# Side-chain changes in a minibinder against a Clostridiaceae Ig-like protein

A phenylalanine on a loop marks the site studied here, on a bacterial Ig-like domain-containing protein from Clostridiaceae. Around it lie charged, aromatic and aliphatic residues from neighboring strands and loops. The binder was a helical miniprotein of 66 residues. All structures and effects on binding described below were computed, and none was measured in a laboratory.

Target sequence: MRKMTSVFIVLLLSIAFTGCKNESYVSDLEINNVHGVSISEVTLLEDKLNFNLVNESDQRIYFGADIRLERKRFGKWYKVDKANRAEFPAPLYDLSPESKEEYSWPLDFWENMKNGDYRLIKEIYITEYNELFKREEPGDELYYIVREFELKQ

Starting binder sequence: VSEELLRKFRIVLEALGKKRGIKDDPGFRAALEAFMREAARLDDEEDAFRLFRNYPAQILAYARAQ

Predicted structure:
């Protein structure tokens, strides 16, 4: 059994507030920029969203496997649920300066993907020198890299 | 890995827990001790750092859910 029970318990408690479903789906993210880090133009090919995470900065970045999706409705951004309960592996990947990471995600990974305006969100960390370890390690500040696109099926 | 590296990992993770206000949370304490056990079984220092990098991301996700 995995030793992540307490994280799950906290997450489950924060989800248990069923009386506010519509408001709980409204995004509360404060988007912050990292100069030189972007998501490329999103294209739809064979029912897959294709895009790159592009690091044109002079810093190494770190990120997990997950990608968030939000849909714009009535001037607000709404979270889009994933279609299954698949858990992502826990490893943290990295991307050196002047590099890119390619993505191709099936649309059916998410629920209720209708035509409309969306944004992709990738959570990243940037490298920082750690005085205790005397080496470069991921920092503890979370950054959100965002790309808006229109879905036309 | 060495006891010295393990002490440094603990120092950083304890400081993160304090910074996020979850130092005394049972879930945080369990995750910290689980990391320490797994890191202690690794011979390669770089493998321990790879494992270490995964735990701060999980802890920060837990803190945001507070």
């Amino acid at each position: 059994m995995r030793k992540m029970t307490s994280v799950f318990i906290v997450l489950l408690l924060s989800i248990a507030f069923t009386g506010c479903k519509n408001e709980s789906y409204v995004s509360d993210l404060e988007i912050n920029n990292v100069h030189g880090v972007s998501i490329s133009e999103v294209t739809l090919l064979e029912d897959k969203l294709n895009f790159n995470l592009v690091n044109e900065s002079d810093q190494r970045i770190y990120f997990g496997a997950d990608i968030r999706l939000e849909r714009k409705r009535f001037g607000k951004w709404y979270k889009v649920d994933k279609a299954n309960r698949a858990e992502f592996p826990a490893p943290l990947y990295d991307l050196s300066p002047e590099s890119k990471e390619e993505y191709s995600w099936p649309l059916d990974f998410w629920e209720n993907m209708k035509n409309g305006d969306y944004r992709l969100i990738k959570e990243i960390y940037i490298t920082e020198y750690n005085e205790l370890f005397k080496r470069e390690e991921p920092g503890d500040e979370l950054y959100y890299i965002v790309r808006e696109f229109e879905l036309k099926q | 890995v060495s006891e010295e590296l393990l002490r440094k990992f603990r120092i950083v993770l304890e400081a993160l827990g304090k910074k996020r206000g979850i130092k005394d949370d049972p879930g945080f304490r369990a995750a910290l001790e689980a990391f320490m056990r797994e890191a202690a079984r690794l011979d390669d220092e770089e493998d321990a750092f790879r494992l270490f990098r995964n735990y701060p991301a999980q802890i920060l996700a837990y803190a945001r859910a507070q």

The starting binder met the target with helices 1 and 3. Each step mutated the working design, meaning the best binder up to that point, and was compared with it.

Step 1. Binder Arg20 to Gln changed a helix 1 residue that hydrogen-bonded to the backbone of target Asp140. Predicted affinity decreased, and the mutation was dropped. The variant could not be placed reliably on the target. Glutamine can donate hydrogen bonds, but it is shorter and uncharged, so it may have served this acidic loop less well.

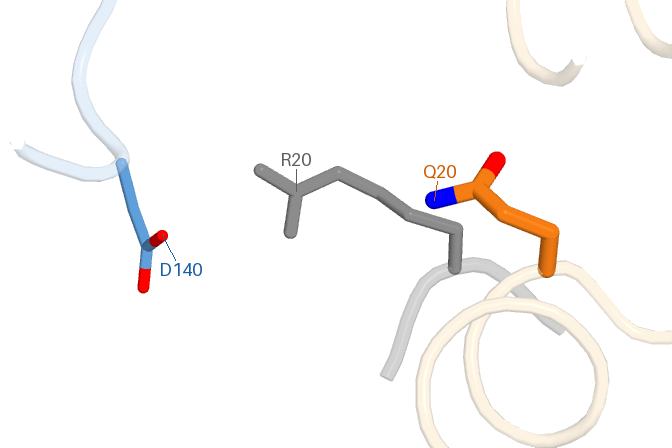
Arg20 to Gln near target Asp140, with the old side chain in gray, the new one in orange and target residues in blue. Dashes in these pictures mark polar contacts in a single prediction; the discussion ignores those that don't recur across predictions.

Step 2. Lys19 to Glu, Phe49 to Tyr and Arg64 to Asp were combined. Lys19 had formed a salt bridge with target Asp140, and Phe49, on helix 3, had packed against target Phe133, Arg135 and Glu137. Arg64 had no stable partner. The result was a large decrease in predicted affinity, with no dependable binding geometry. Placing an acid beside Asp140 may have caused repulsion, although the three effects could not be separated.

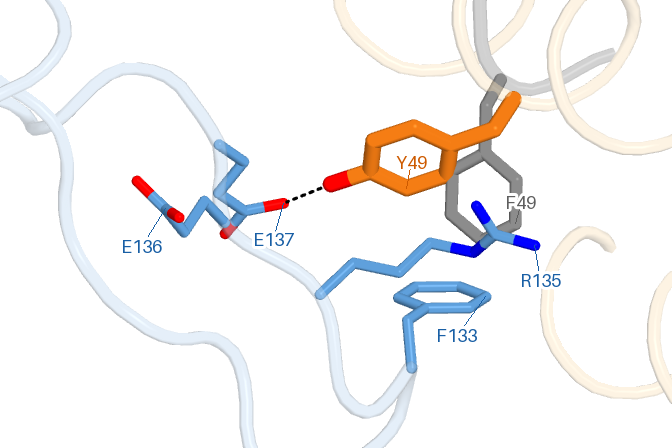
Phe49 to Tyr beside target Phe133, Arg135, Glu136 and Glu137.

Step 3. Phe52 to Ile replaced a helix 3 ring that rested on target Phe133. Predicted affinity decreased, so phenylalanine stayed. The model did not settle on a complex. Isoleucine is hydrophobic too, but its short, branched side chain probably could not cover Phe133 as a flat ring did.

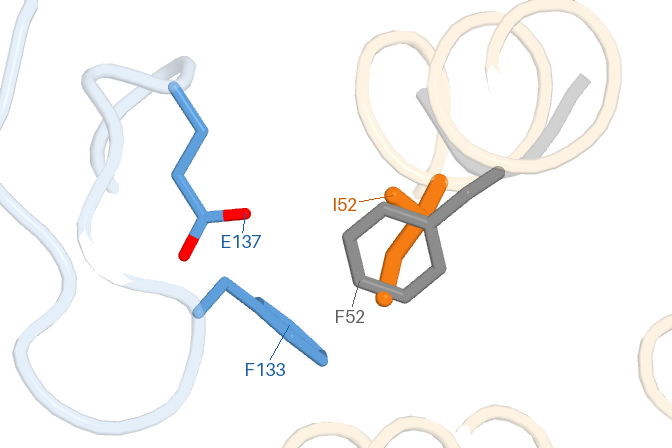
Phe52 to Ile with target Phe133 and Glu137.

Step 4. This variant carried Arg20 to Glu, Gln58 to Arg and Arg64 to Asp. Of the original residues, only Arg20 had a consistent contact, with the backbone of target Asp140. A steep decrease in predicted affinity followed, and the binder's position became uncertain. Glutamate cannot normally donate a hydrogen bond and adds negative charge near an acidic loop, which may account for part of the loss.

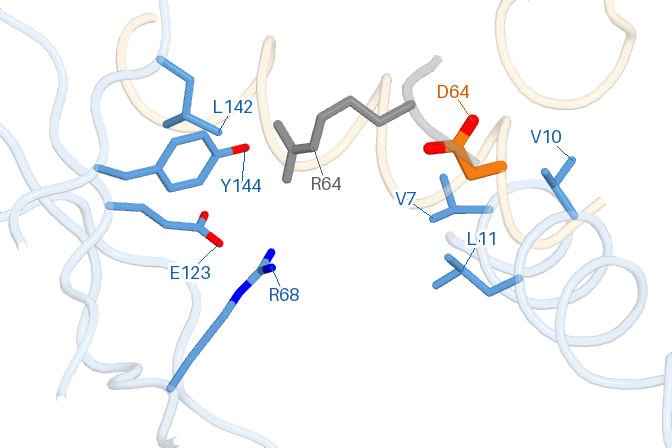
Arg64 to Asp, with the variant laid onto the earlier pose, near target Arg68, Glu123, Leu142 and Tyr144.

Step 5. Phe49 to Ser, Ala57 to Ser and Tyr62 to His all fell in helix 3. Phe49 lay against target Phe133, Arg135 and Glu137, Ala57 grazed target Tyr125, and binder Tyr62 made no lasting contact. Predicted affinity decreased sharply, and no trustworthy complex emerged. Removing the ring at 49 was the likeliest cause, since that residue had been the most involved in the interface.

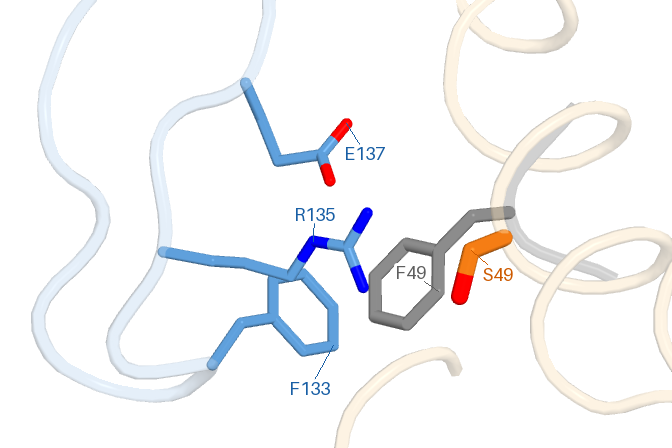
Phe49 to Ser, with the variant laid onto the earlier pose, beside target Phe133, Arg135 and Glu137.

Step 6. Arg20 to His and Phe49 to Val altered the contacts with the target's Asp140 loop and Phe133 patch. They came with Arg53 to Tyr, at a residue that paired with target Glu137, packed on Pro138 and sat near the like charge of Arg135. The set greatly decreased predicted affinity and left the binding mode unresolved. Any relief of repulsion from Arg135 was apparently outweighed by the other changes in charge and packing.

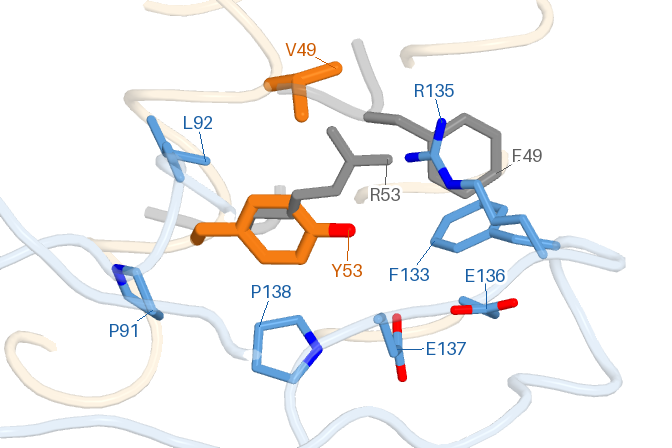
Arg53 to Tyr and Phe49 to Val facing target Leu92, Phe133, Arg135, Glu137 and Pro138.

Step 7. Phe52 to Tyr added a hydroxyl to a ring that packed on target Phe133. Predicted affinity increased, and this variant became the working design. Tyr52 kept its contact with Phe133 while also packing against and hydrogen-bonding to target Glu137. The binder shifted, bringing Leu16 onto target Asp140. Binder Arg53 left Glu137 and Arg135 for target Tyr62 and Asp94, and Phe49 lost contact with Glu137. Tyrosine probably suited this position because it could serve an aromatic neighbor and an acidic one at once.

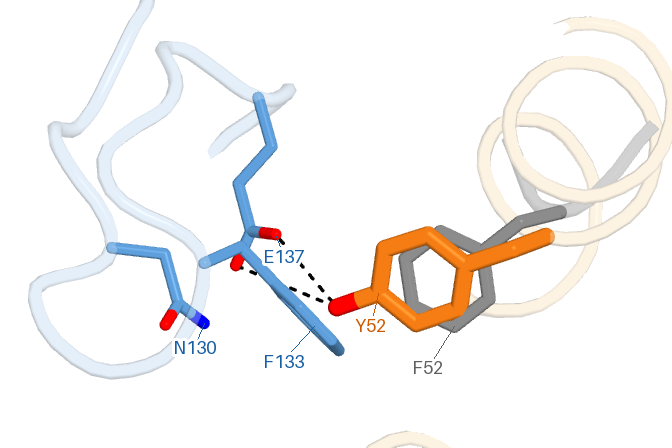
Phe52 to Tyr among target Asn130, Phe133 and Glu137.

Step 8. Arg20 to Tyr was paired with Arg53 to Phe. Arg20 now formed a salt bridge with target Asp140 as well as its backbone bond. Arg53 touched target Tyr62, Leu92 and Pro138, bonded to the Leu92 backbone and paired with Asp94. Predicted affinity decreased, and the docking was too uncertain to interpret. Aromatic rings could offer packing, but presumably could not make up for the lost charge pairing.

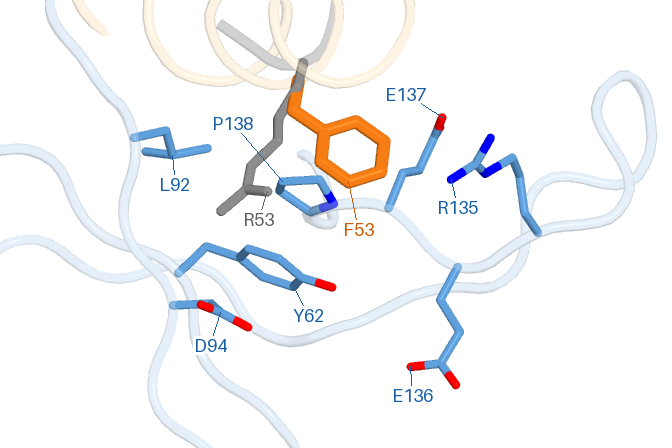
Arg53 to Phe near target Tyr62, Leu92, Asp94 and Pro138.

Step 9. Phe49 to Gln, Arg53 to Trp and Arg64 to Phe were introduced together. Phe49 packed on target Phe133 and Arg135, and Arg53 held the contacts just described. Arg64 had by now formed a salt bridge with target Glu123 and packed on Leu142, close to the like charge of target Arg68. The decrease in predicted affinity was large, and no credible pose remained. Loss of both aromatic packing and positive charge may have contributed.

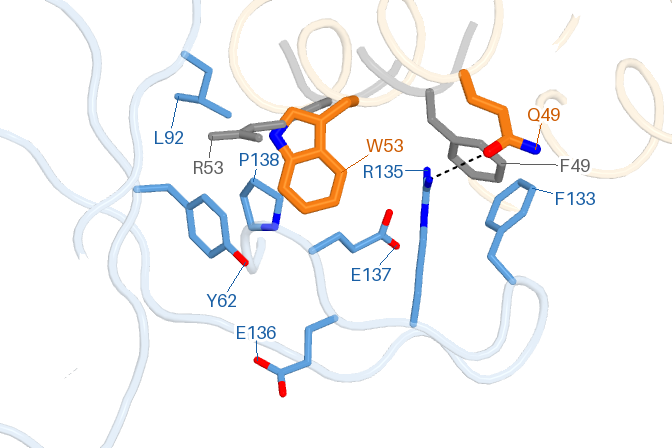
Arg53 to Trp and Phe49 to Gln opposite target Tyr62, Leu92, Phe133, Arg135 and Pro138.

Step 10. Ala57 to Phe enlarged a small helix 3 residue that touched target Tyr125. Predicted affinity was essentially unchanged, and alanine was retained. The new ring reached target Gly64 and Leu92 as well as Tyr125. There was evidently room for it, but the contacts did not explain why the extra packing brought no gain.

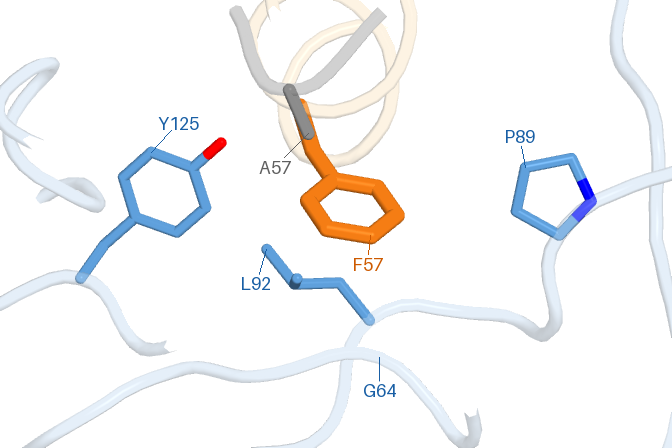
Ala57 to Phe with target Gly64, Pro89, Leu92 and Tyr125.

Step 11. Ile11 to Leu changed a helix 1 residue that only brushed target Leu132. It came with Tyr52 to Trp, at the ring that touched target Phe133 and hydrogen-bonded to Glu137. Together they decreased predicted affinity, and the complex was poorly defined. Tryptophan is bulkier and holds its donor group in a different place, so it may not have fitted both partners, though Leu11 could also have contributed.

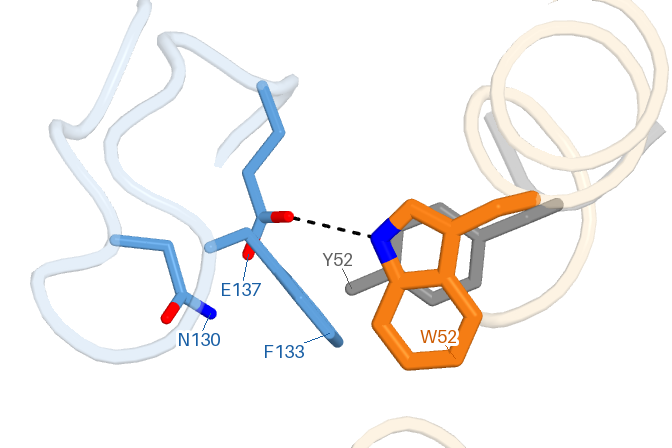
Tyr52 to Trp beside target Asn130, Phe133 and Glu137.

Step 12. The mutations were Lys8 to Met, Pro56 to Lys and Ala65 to Arg. Lys8, on helix 1, packed against target Leu132 and Phe133, whereas the two helix 3 residues had no regular partners. Predicted affinity increased greatly, and all three entered the working design. Met8 kept the same hydrophobic contacts without carrying a charge, and Arg65 found no steady partner. Lys56 formed salt bridges with target Glu137 and Asp140 and a hydrogen bond to the Pro138 backbone. As the binder shifted, Asn54 bonded to the backbone of target Ala90 and Arg53 packed on Glu137, while the Arg20 and Arg53 salt bridges and the Leu16 contact were lost. Lysine in an acidic patch was a plausible source of the gain, and removing proline may have steadied the helix, but no mutation was tested alone.

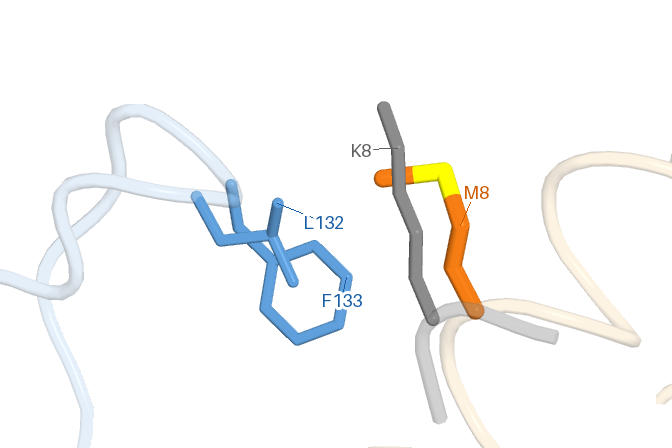
Lys8 to Met against target Leu132 and Phe133.

Step 13. Ala57 to Phe was now combined with Gln58 to Met. Ala57 touched target Leu92 and Tyr125 and hydrogen-bonded to the latter through its own backbone, while Gln58 lay marginally against target Ala90. An increase in predicted affinity carried both mutations forward. Phe57 packed on target Phe63, Gly64, Ala90, Leu92 and Tyr125, whereas Met58 remained peripheral. Binder Asn54 gained a bond to the Leu92 backbone, and Arg64 exchanged a bond to target Tyr144 for contacts with Glu123 and Tyr125. The shifted pose may have seated the ring better than in step 10, although a contribution from Met58 could not be excluded.

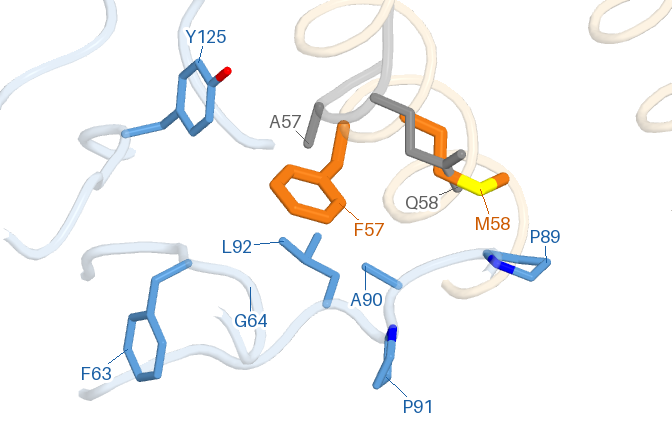
Ala57 to Phe and Gln58 to Met near target Phe63, Gly64, Ala90, Leu92 and Tyr125.

Step 14. Phe57 to Ser, made alone, removed the ring from the pocket lined by target Phe63, Gly64, Ala90, Leu92 and Tyr125. Predicted affinity decreased, and Phe57 was kept. Serine reached only Leu92 and Tyr125, with a hydrogen bond from its backbone to Tyr125, and binder Leu5 lost contact with target Phe133. This suggested that filling the pocket mattered in the current pose.

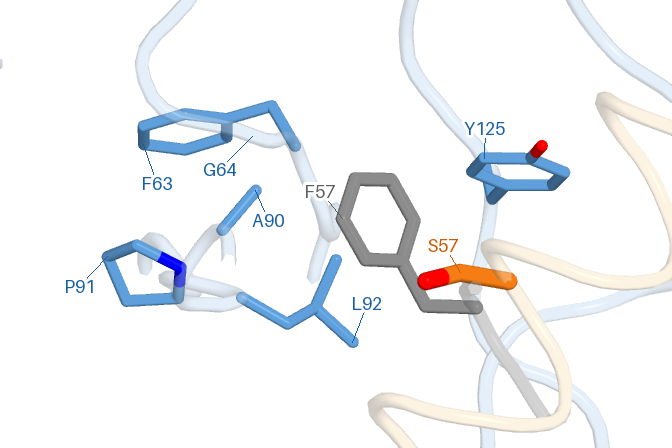
Phe57 to Ser among target Phe63, Gly64, Ala90, Leu92 and Tyr125.

Step 15. Val12 to Gly and Phe49 to Gly removed two side chains that packed on target Phe133, the second also touching Arg135. Arg64 to Met changed the partner of target Glu123, Tyr125 and Leu142. Predicted affinity decreased steeply, with no well-supported placement. The glycines probably uncovered Phe133 and may also have destabilized their helices.

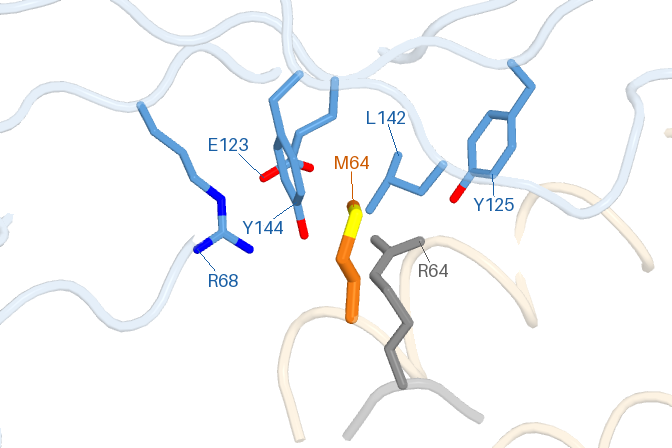
Arg64 to Met near target Arg68, Glu123, Tyr125, Leu142 and Tyr144.

Step 16. Met8 to Tyr accompanied Tyr52 to Arg. Met8 lay on target Leu132 and Phe133, and Tyr52 spanned target Phe133 and Glu137. The pair produced a large decrease in predicted affinity. Tyr8 kept both partners, and Arg52 still touched Phe133 and formed a salt bridge with Glu137, but binder Glu45 lost its salt bridge with target Arg135. These contacts hardly explained the size of the loss. Arginine may have covered Phe133 less well than a ring, or Tyr8 may have been too bulky.

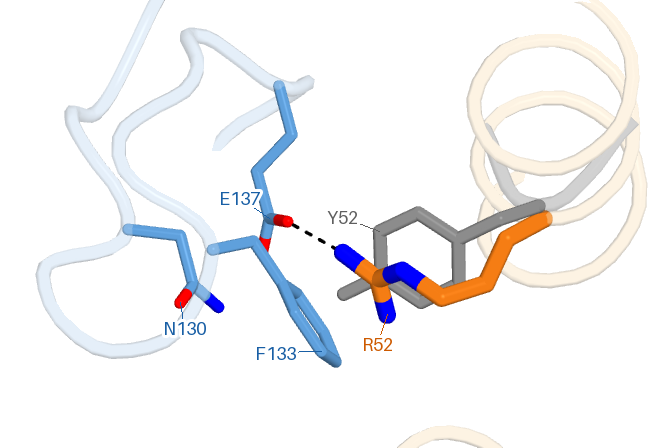
Tyr52 to Arg with target Asn130, Phe133 and Glu137.

Step 17. Met8 to Leu and Arg64 to Lys were both conservative mutations. Met8 packed on target Leu132 and Phe133, while Arg64 paired with target Glu123, hydrogen-bonded to Tyr125 and touched Leu142. Predicted affinity held about level, and the working design stayed as it was. Leu8 kept both contacts, but Lys64 retained only Leu142. The polar contacts of Arg64 therefore seemed dispensable, unless Leu8 offset their loss.

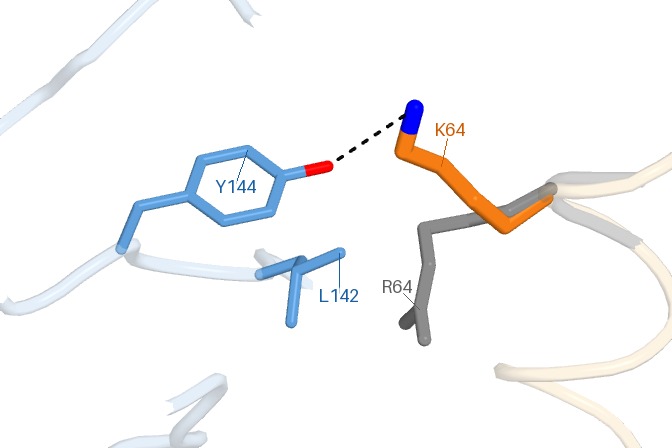
Arg64 to Lys, with the old binder laid onto the new pose, near target Leu142 and Tyr144.

The best design overall came from step 13. It differed from the start by Lys8 to Met, Phe52 to Tyr, Pro56 to Lys, Ala57 to Phe, Gln58 to Met and Ala65 to Arg. Its predicted affinity was much higher, and its interface was modelled with confidence.

Final binder sequence: VSEELLRMFRIVLEALGKKRGIKDDPGFRAALEAFMREAARLDDEEDAFRLYRNYKFMILAYARRQ

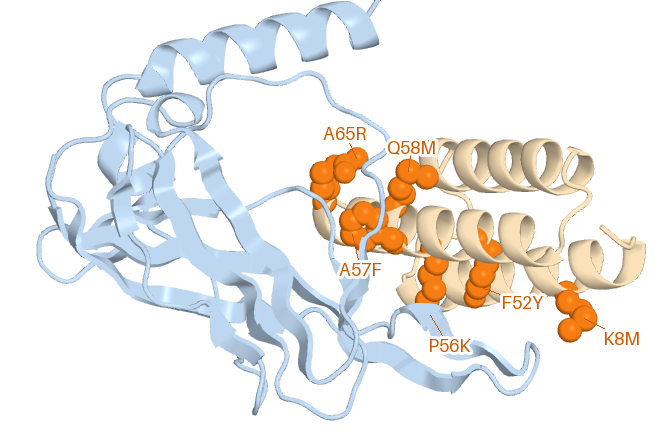
The final complex, with the target in pale blue, the binder in pale orange and the side chains that differ from the start as orange spheres.

The predictions favored a hydrophobic cluster around target Phe133, formed by binder Leu5, Met8, Phe9, Val12, Phe49 and Tyr52. Position 52 did best with tyrosine, which also bonded to target Glu137, and position 8 appeared to accept methionine or leucine. Every variant lacking Phe49 fared much worse, although each carried other mutations too. In the final pose, a second hydrophobic patch around target Leu92 and Tyr125 favored phenylalanine at 57, with binder Leu60 also on Tyr125 and Asn54 bonded to the nearby target backbone.

Between these patches, the predictions favored positive charge. Binder Lys56 paired with target Glu128, Glu137 and Asp140, supported by Lys19 and Arg20 at Asp140 and Arg53 against Glu137 and Pro138. Binder Glu45 and Glu46 complemented target Arg135, and position 64 appeared to tolerate arginine or lysine. The changes to avoid, on this computed evidence, were stripping side chains from around target Phe133, putting a small polar residue at 57, and replacing the basic residues that faced the target's Asp140 loop.